# Designing a minibinder for a bacterial succinylglutamate desuccinylase/aspartoacylase domain-containing protein

Target sequence: MTFVPVANPKAFRQRTREGERDLNRDLREKSAPVDYEDHIGNQLCSLMREHDILLDLHSFRSKGEPFIFLGPQNNDGMLEPFHHAEAEGSFAAVLGPSIVTHGWLEIYAGFLEVRARHGYPRGPVSEGRGTTEYMRAVGGFGVTVECGTHDDPKSIDIAYAAIVNALSPGYGYIACPFRHLPIKG

Starting binder: MKFLLIFDDFEPLDDIAEDIEDADPEDETEVAEEALERLAERSDNESVKKLLELILEILRERGDSRVVPV

Folding the sequences together gives this model.
């Protein structure tokens, strides 16, 4: 297992979502990095290429229940080709949160269309690519768990349960000594 | 299968942000684990402490596990 405790040190120090820009936009290897997130993004891309499964843990600003972002169903389309949807779905099913959402790049494509209708430059849909989108693109799979509201102590408990469940003997190569948490599904 | 675990925009860990950033980027995994141990000991938040202790126990039990201070 590889553990990255802070994906964006600059953003984390500033207590913002962004250091210089959003790390989870246009995430790819860049031969001529320009900003801070280009540099750390190259390191994260290298790590993701070395691994098979990504567990990406976030919290969020608004009120709401914990949820999981999944990738698309298996497809050969242009937007997000993917062939590990069953394995990714089985992984997500043990993490704890029962609310599952998908279609992030479809949502982003819609946002770009709105920008174009208002006369702004339309960027490529790949601008919406974050860590899990990159992970899927390079042959792995992974999910984002939105563990809850930033200041809710339950968000930490959601993250804790997700880690324990992800590393249980049925799903990980780590033999975990911790008690397996209940699985809904 | 090899797992990658990332915290990204996870504000419940904000209390440890300064100590992680001050870690030497050339540090080996053992030095990064020592930094996590100090953070777990210094945290006033019991849920953060419990989470960091879980991660440390996993890293100690798996000989091929590592911490990457990005």
């Amino acid at each position: 297992m590889t553990f990255v405790p802070v994906a964006n040190p600059k953003a984390f120090r500033q207590r913002t979502r962004e250091g210089e820009r959003d790390l989870n936009r246009d995430l790819r290897e860049k031969s001529a990095p320009v900003d801070y997130e280009d540099h750390i993004g190259n390191q994260l891309c290298s790590l993701m290429r070395e691994h098979d499964i990504l567990l990406d843990l976030h919290s969020f600003r608004s009120k709401g229940e914990p949820f999981i972002f999944l990738g698309p169903q298996n497809n050969d389309g242009m937007l997000e080709p993917f062939h590990h949807a069953e394995a990714e779905g089985s992984f997500a099913a043990v993490l704890g949160p029962s609310i599952v959402t998908h279609g992030w790049l479809e949502i982003y494509a819609g946002f770009l269309e709105v920008r174009a209708r208002h006369g702004y430059p339309r960027g490529p849909v790949s601008e919406g690519r974050g860590t899990t989108e990159y992970m899927r693109a390079v042959g792995g799979f992974g999910v984002t768990v939105e563990c809850g509201t930033h200041d809710d102590p339950k968000s930490i408990d959601i993250a804790y349960a997700a880690i324990v469940n992800a590393l249980s003997p049925g799903y990980g190569y780590i033999a975990c000594p911790f008690r397996h948490l209940p699985i809904k599904g | 299968m090899k797992f990658l675990l990332i915290f990204d925009d996870f504000e419940p860990l904000d209390d440890i942000a300064e100590d992680i950033e001050d870690a030497d980027p050339e540090d080996e995994t053992e030095v990064a684990e020592e930094a996590l141990e100090r953070l777990a000991e210094r945290s006033d938040n019991e849920s953060v402490k419990k989470l960091l202790e879980l991660i440390l126990e996993i890293l100690r039990e798996r000989g091929d596990s590592r911490v990457v201070p990005v």

All structures and outcomes here are model predictions, and none has been checked by experiment.

## 1. V70Q

Problem: V70, in the binder's C-terminal loop, rests against target V4, I40, Q43 and L44. What does the replacement V70Q do?

Solution: Computed binding goes up, and this variant becomes the baseline. Q70 keeps target V4 but trades the other contacts for A7 and P9. The longer side chain may suit that stretch of the target better.

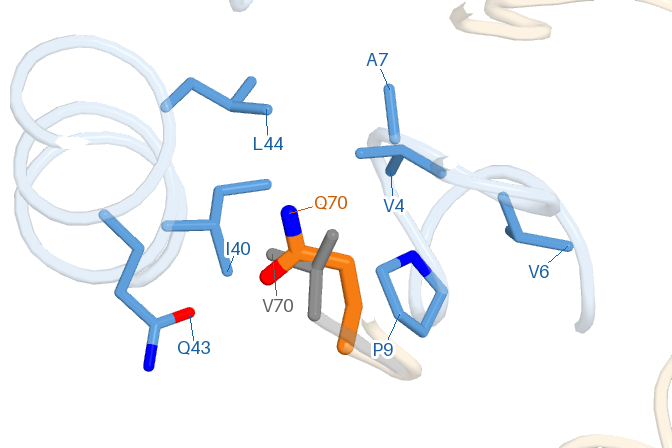
V70Q with the old side chain in gray, the new one in orange, and target residues including V4, A7, P9 and L44 in blue. These views use one predicted model apiece and draw its polar contacts as dashes; the discussion ignores those that don't recur across predictions.

## 2. I6Y

Problem: I6, on the binder's strand, touches target V4 and L54 and forms backbone hydrogen bonds with L55 and L57. How does I6Y compare?

Solution: Computed binding goes down, so I6 stays. Y6 keeps those interactions and also reaches target A7, L44, D56 and T131. More contact need not mean a better fit: the ring may crowd a site suited to a compact side chain.

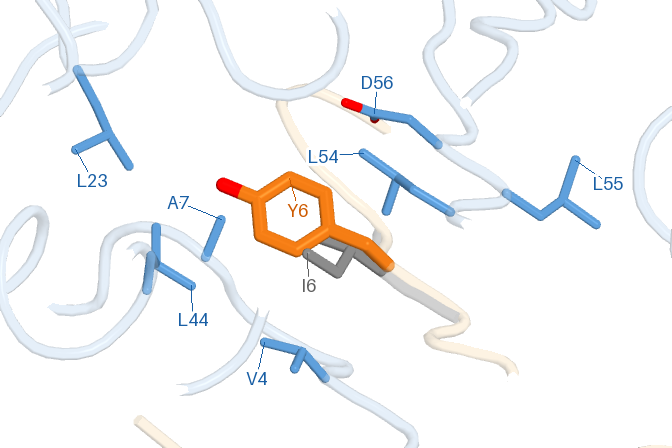
I6Y near target V4, A7, L44, L54 and D56.

## 3. M1S, I6Y and D8V

Problem: Binder M1 touches target I53, and I6 touches V4 and L54. At the strand's end, binder D8 lies against target A7 and H58 and hydrogen-bonds to N24, L57 and H58, close to the like-charged D56. What follows from M1S, I6Y and D8V together?

Solution: Computed binding goes down sharply, and the baseline stands. The model cannot place this variant reliably, so its contacts are unknown. I6Y is unfavorable alone, but the larger drop suggests an added cost from the other replacements.

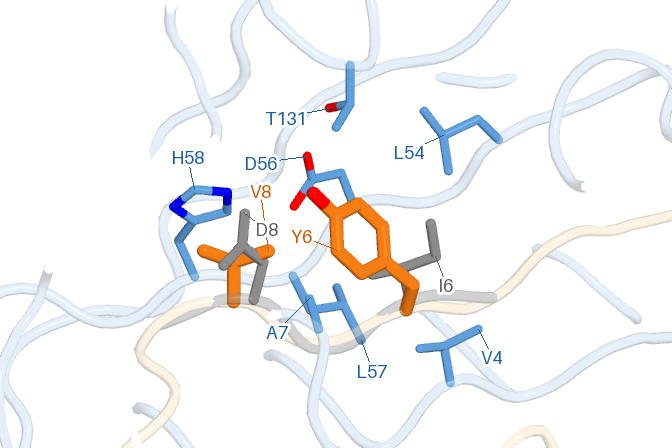
I6Y and D8V among target V4, A7, L54, D56 and H58.

## 4. F7Y, L13M and V67F

Problem: The binder's strand residue F7 lies against target F3, P5 and L57. Its L13, in the first helix, grazes target P5 and F12, and its loop residue V67 meets F3 and P5. What happens with F7Y, L13M and V67F?

Solution: The variant is dropped, as computed binding goes far down. No dependable complex emerges. An added hydroxyl or a bulky ring might disturb this hydrophobic patch, but no single replacement can be blamed.

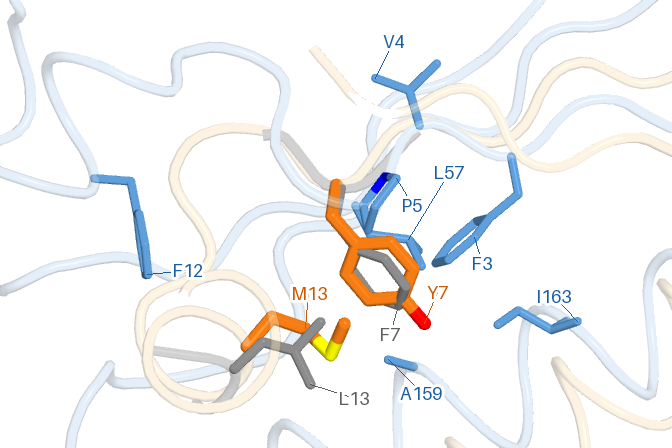
F7Y and L13M near target F3, P5, F12 and L57.

## 5. I6Y and L13F

Problem: Binder I6 sits against target V4 and L54, while binder L13 only brushes P5 and F12. How do I6Y and L13F fare together?

Solution: Computed binding goes down and neither is kept. The binder's placement is uncertain. Since I6Y is unfavorable alone, this says little about L13F.

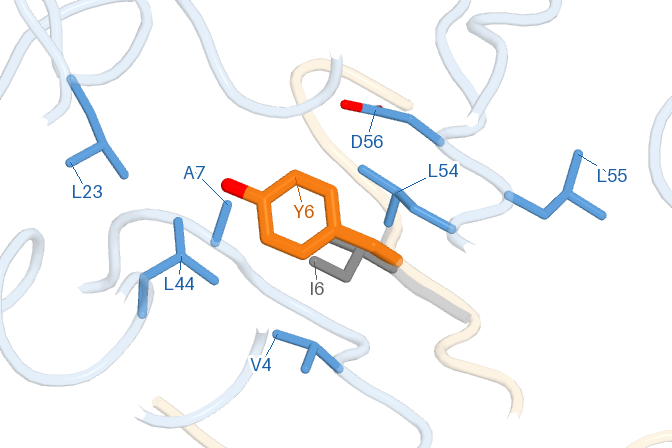
I6Y with target V4, L44, L54 and D56.

## 6. L36A

Problem: L36, in the binder's second helix, touches target F3. What is the effect of L36A?

Solution: This one replacement sends computed binding steeply down, so L36 remains. The model offers no trustworthy arrangement to inspect. Alanine may leave a cavity beside target F3, or weaken the binder's own core.

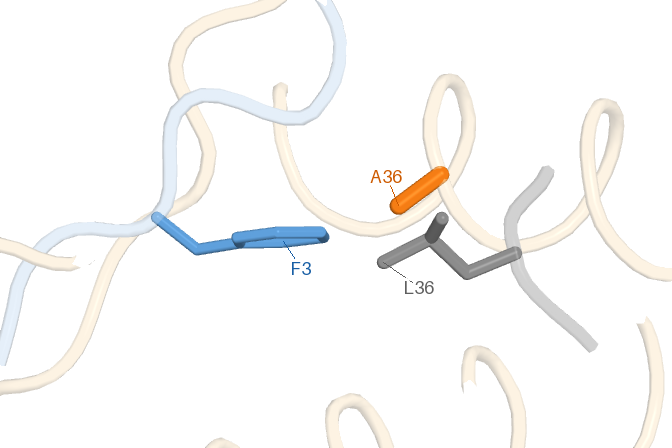
L36A beside target F3.

## 7. F3Y and R62N

Problem: The binder's strand residue F3 nestles against target I53, L55, F91 and L167, while its loop residue R62 skims target M1 and L167. What do F3Y and R62N change?

Solution: Computed binding goes down, leaving the baseline in place. Binder Y3 hydrogen-bonds to the backbone of target A166 but loses L55, and binder N62 makes no lasting contact. The hydroxyl may sit poorly in these oily surroundings, though R62N could also contribute.

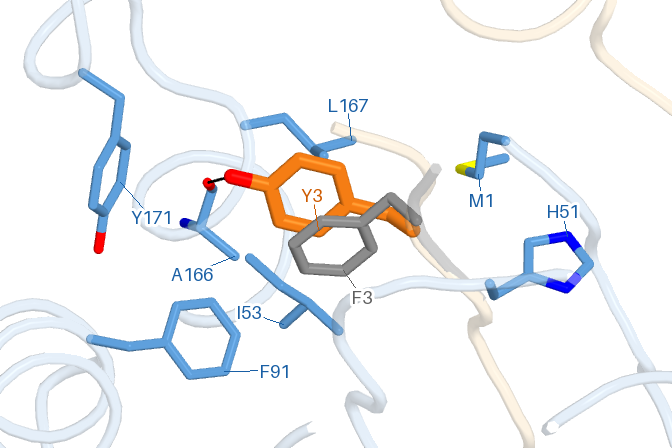
F3Y among target I53, F91, A166 and L167.

## 8. M1I, F7L and Q70W

Problem: Binder M1 contacts target I53, binder F7 contacts F3, P5 and L57, and binder Q70 contacts V4, A7 and P9. Where do M1I, F7L and Q70W lead?

Solution: Computed binding holds about level, and the variant is not adopted. I1 and L7 keep their predecessors' partners, while W70 adds target V6 and a hydrogen bond to the backbone of A7. These positions seem to tolerate other hydrophobic shapes, although opposing effects could cancel.

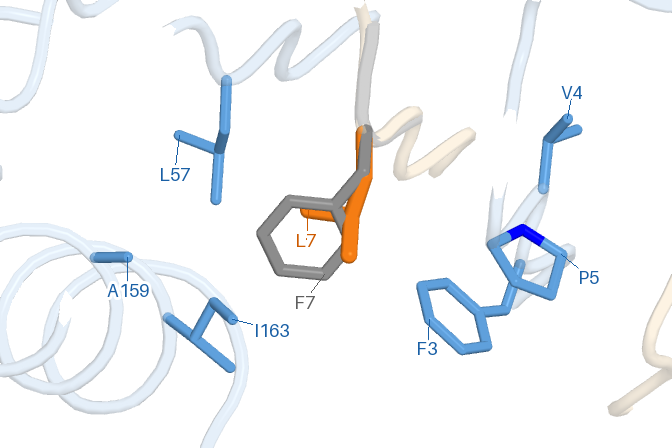
F7L against target F3, P5 and L57.

## 9. L4M, L36M and I58M

Problem: Binder L4, on the strand, touches target T2, L47, M48, H51 and L54. Binder L36 meets target F3, and I58, in the binder's third helix, meets target M1 and L167. How does methionine do at all three positions?

Solution: Down goes computed binding, and the baseline is unchanged. The modelled complex is too uncertain to read. Flexible methionines may fit less snugly than branched side chains, but their separate effects are unknown.

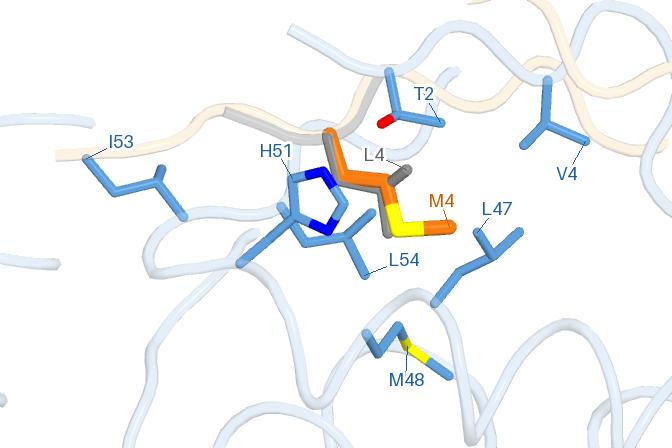
L4M among target T2, L47, M48, H51 and L54.

## 10. I58L

Problem: Binder I58 leans on target M1 and L167. What does its isomer do in I58L?

Solution: Computed binding is essentially unchanged, so the baseline keeps I58. L58 retains target L167 and gives up M1, which binder R62 now contacts. Either branched side chain appears adequate.

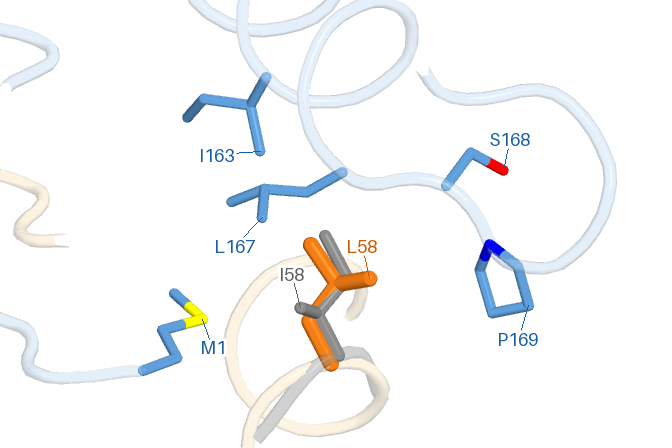
I58L near target M1, I163 and L167.

## 11. P12Q, E18N and I58L

Problem: In the binder's first helix, P12 touches target I156 and E18 has no consistent partner. Binder I58 touches target M1 and L167. What comes of P12Q, E18N and I58L?

Solution: Computed binding goes up strongly, and all three enter the baseline. Q12 keeps target I156, adds H150, and hydrogen-bonds to the backbone of H150 and D152. Binder F10 and L13 also gain contact with I156, while N18 grazes target R13 and L58 keeps L167.

I58L is neutral alone, which points to the other two. Glutamine is a plausible contributor, since its amide can donate hydrogen bonds that proline cannot, but it is not tested separately from E18N.

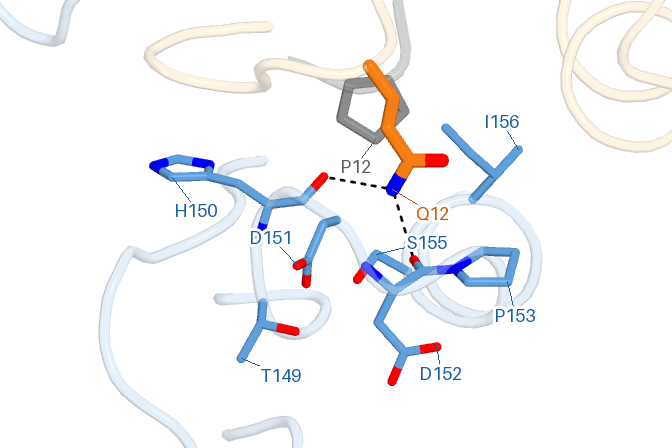
P12Q beside target H150, D152 and I156.

## 12. M1S and E21F

Problem: Binder M1 now touches target D52, I53 and F141, and E21, in the binder's first helix, forms a salt bridge with target R13. What results from M1S and E21F?

Solution: The pair joins the baseline because computed binding goes up. S1 shifts to target Y173, and F21 makes only glancing contact with R13. Binder N18 settles against target F12 and R15, hydrogen-bonding to the F12 backbone. That adjustment may help, but the replaced residues' own contacts do not explain the gain.

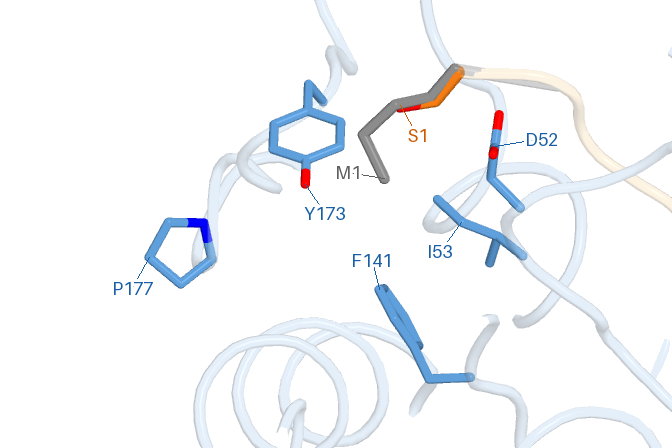
M1S near target D52, I53, F141 and Y173.

## 13. I6Y and K50R

Problem: Binder I6 contacts target V4 and L54, and K50, in the binder's third helix, lies against target Y160. How does the baseline respond to I6Y and K50R?

Solution: Computed binding goes down, and both are discarded. Y6 hydrogen-bonds to target D56 and T131, and R50 adds a salt bridge with target D157. However, binder F7 loses its backbone bond with target V4, and binder F3 and L5 also lose contact. Tyrosine may be distorting the strand pairing.

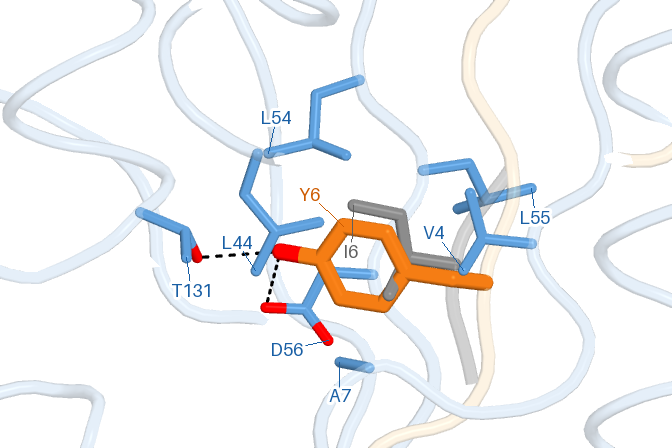
I6Y among target V4, L54, D56 and T131.

## 14. D8V, K50R and E57R

Problem: Binder D8 hydrogen-bonds to target N24, L57 and H58. In the binder's third helix, K50 touches target Y160 and E57 has no regular partner. What do D8V, K50R and E57R do?

Solution: Computed binding goes down a long way, and the baseline stays. V8 still touches target A7 and H58 but loses the hydrogen bonds, and binder D9 loses one to target S59. R50 pairs with target D157, while binder R57 finds no partner. Losing the polar anchor plausibly outweighs removing the repulsion from target D56.

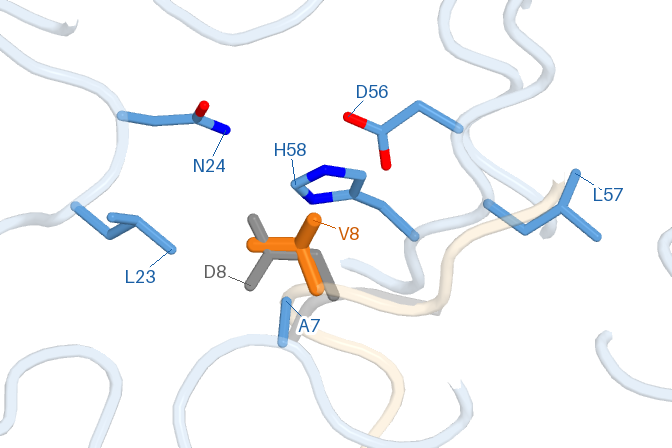
D8V near target A7, N24, D56, L57 and H58.

## 15. K2R, D8V and E11S

Problem: Binder K2 touches target H51 and pairs its backbone with D52 and I53. Binder D8 bonds to target N24, L57 and H58, and E11, in the binder's first helix, contacts target S59 and H150. What about K2R, D8V and E11S?

Solution: Again computed binding goes far down, so none is retained. R2 gains a salt bridge with target D52 and S11 hydrogen-bonds to target H150, but V8 lacks the aspartate's hydrogen bonds. Every variant containing D8V drops sharply, making it the likely cause, though it is never tested alone.

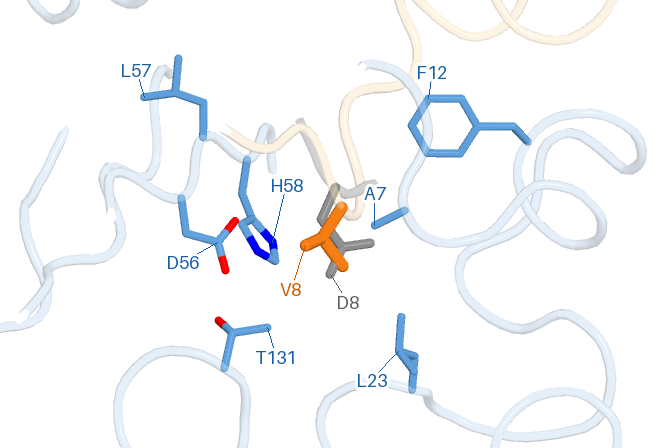
D8V with target A7, D56, L57 and H58.

## What this target wants

The best design is variant 12, which carries M1S, P12Q, E18N, E21F, I58L and V70Q. Its computed binding is far above the start's, and its interface is predicted with confidence.

Final binder: SKFLLIFDDFEQLDDIANDIFDADPEDETEVAEEALERLAERSDNESVKKLLELILELLRERGDSRVVPQ

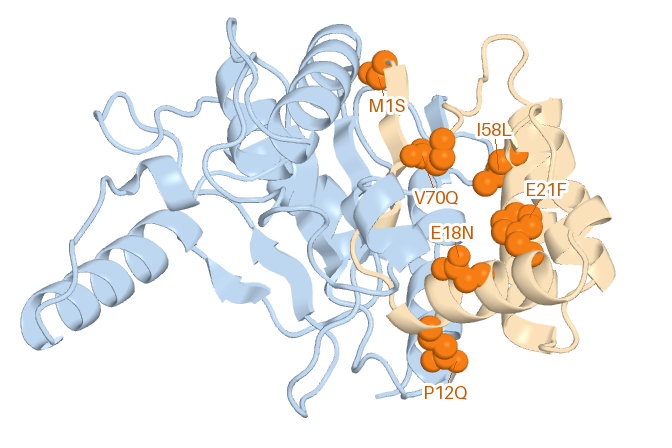
The final complex, with the target in pale blue, the binder in pale orange and side chains that differ from the start as orange spheres.

The predictions favor a binder strand, K2 to D8, that pairs its backbone with target T2 to A7 on one side and D52 to H58 on the other. Its middle should be hydrophobic: phenylalanine at 3, leucine at 4 and 5, a compact isoleucine at 6, and phenylalanine or possibly leucine at 7. At its end, aspartate at 8 appears to supply a polar anchor to target N24.

Around the strand, the models favor leucine at binder position 36, against target F3, and leucine or isoleucine at 58, against target L167. Binder F10, L51 and L54 add hydrophobic contacts with the target helix bearing I156, Y160 and I163. At the edges, glutamine is favored over valine at binder position 70, and amides at 12 and 18, introduced together, reach the target's backbone.

The predictions argue against tyrosine at binder position 6, alanine at 36 and, less directly, valine at 8 and tyrosine at 3. In these variants, extra salt bridges and hydrogen bonds do not restore computed binding when the strand's fit is disturbed.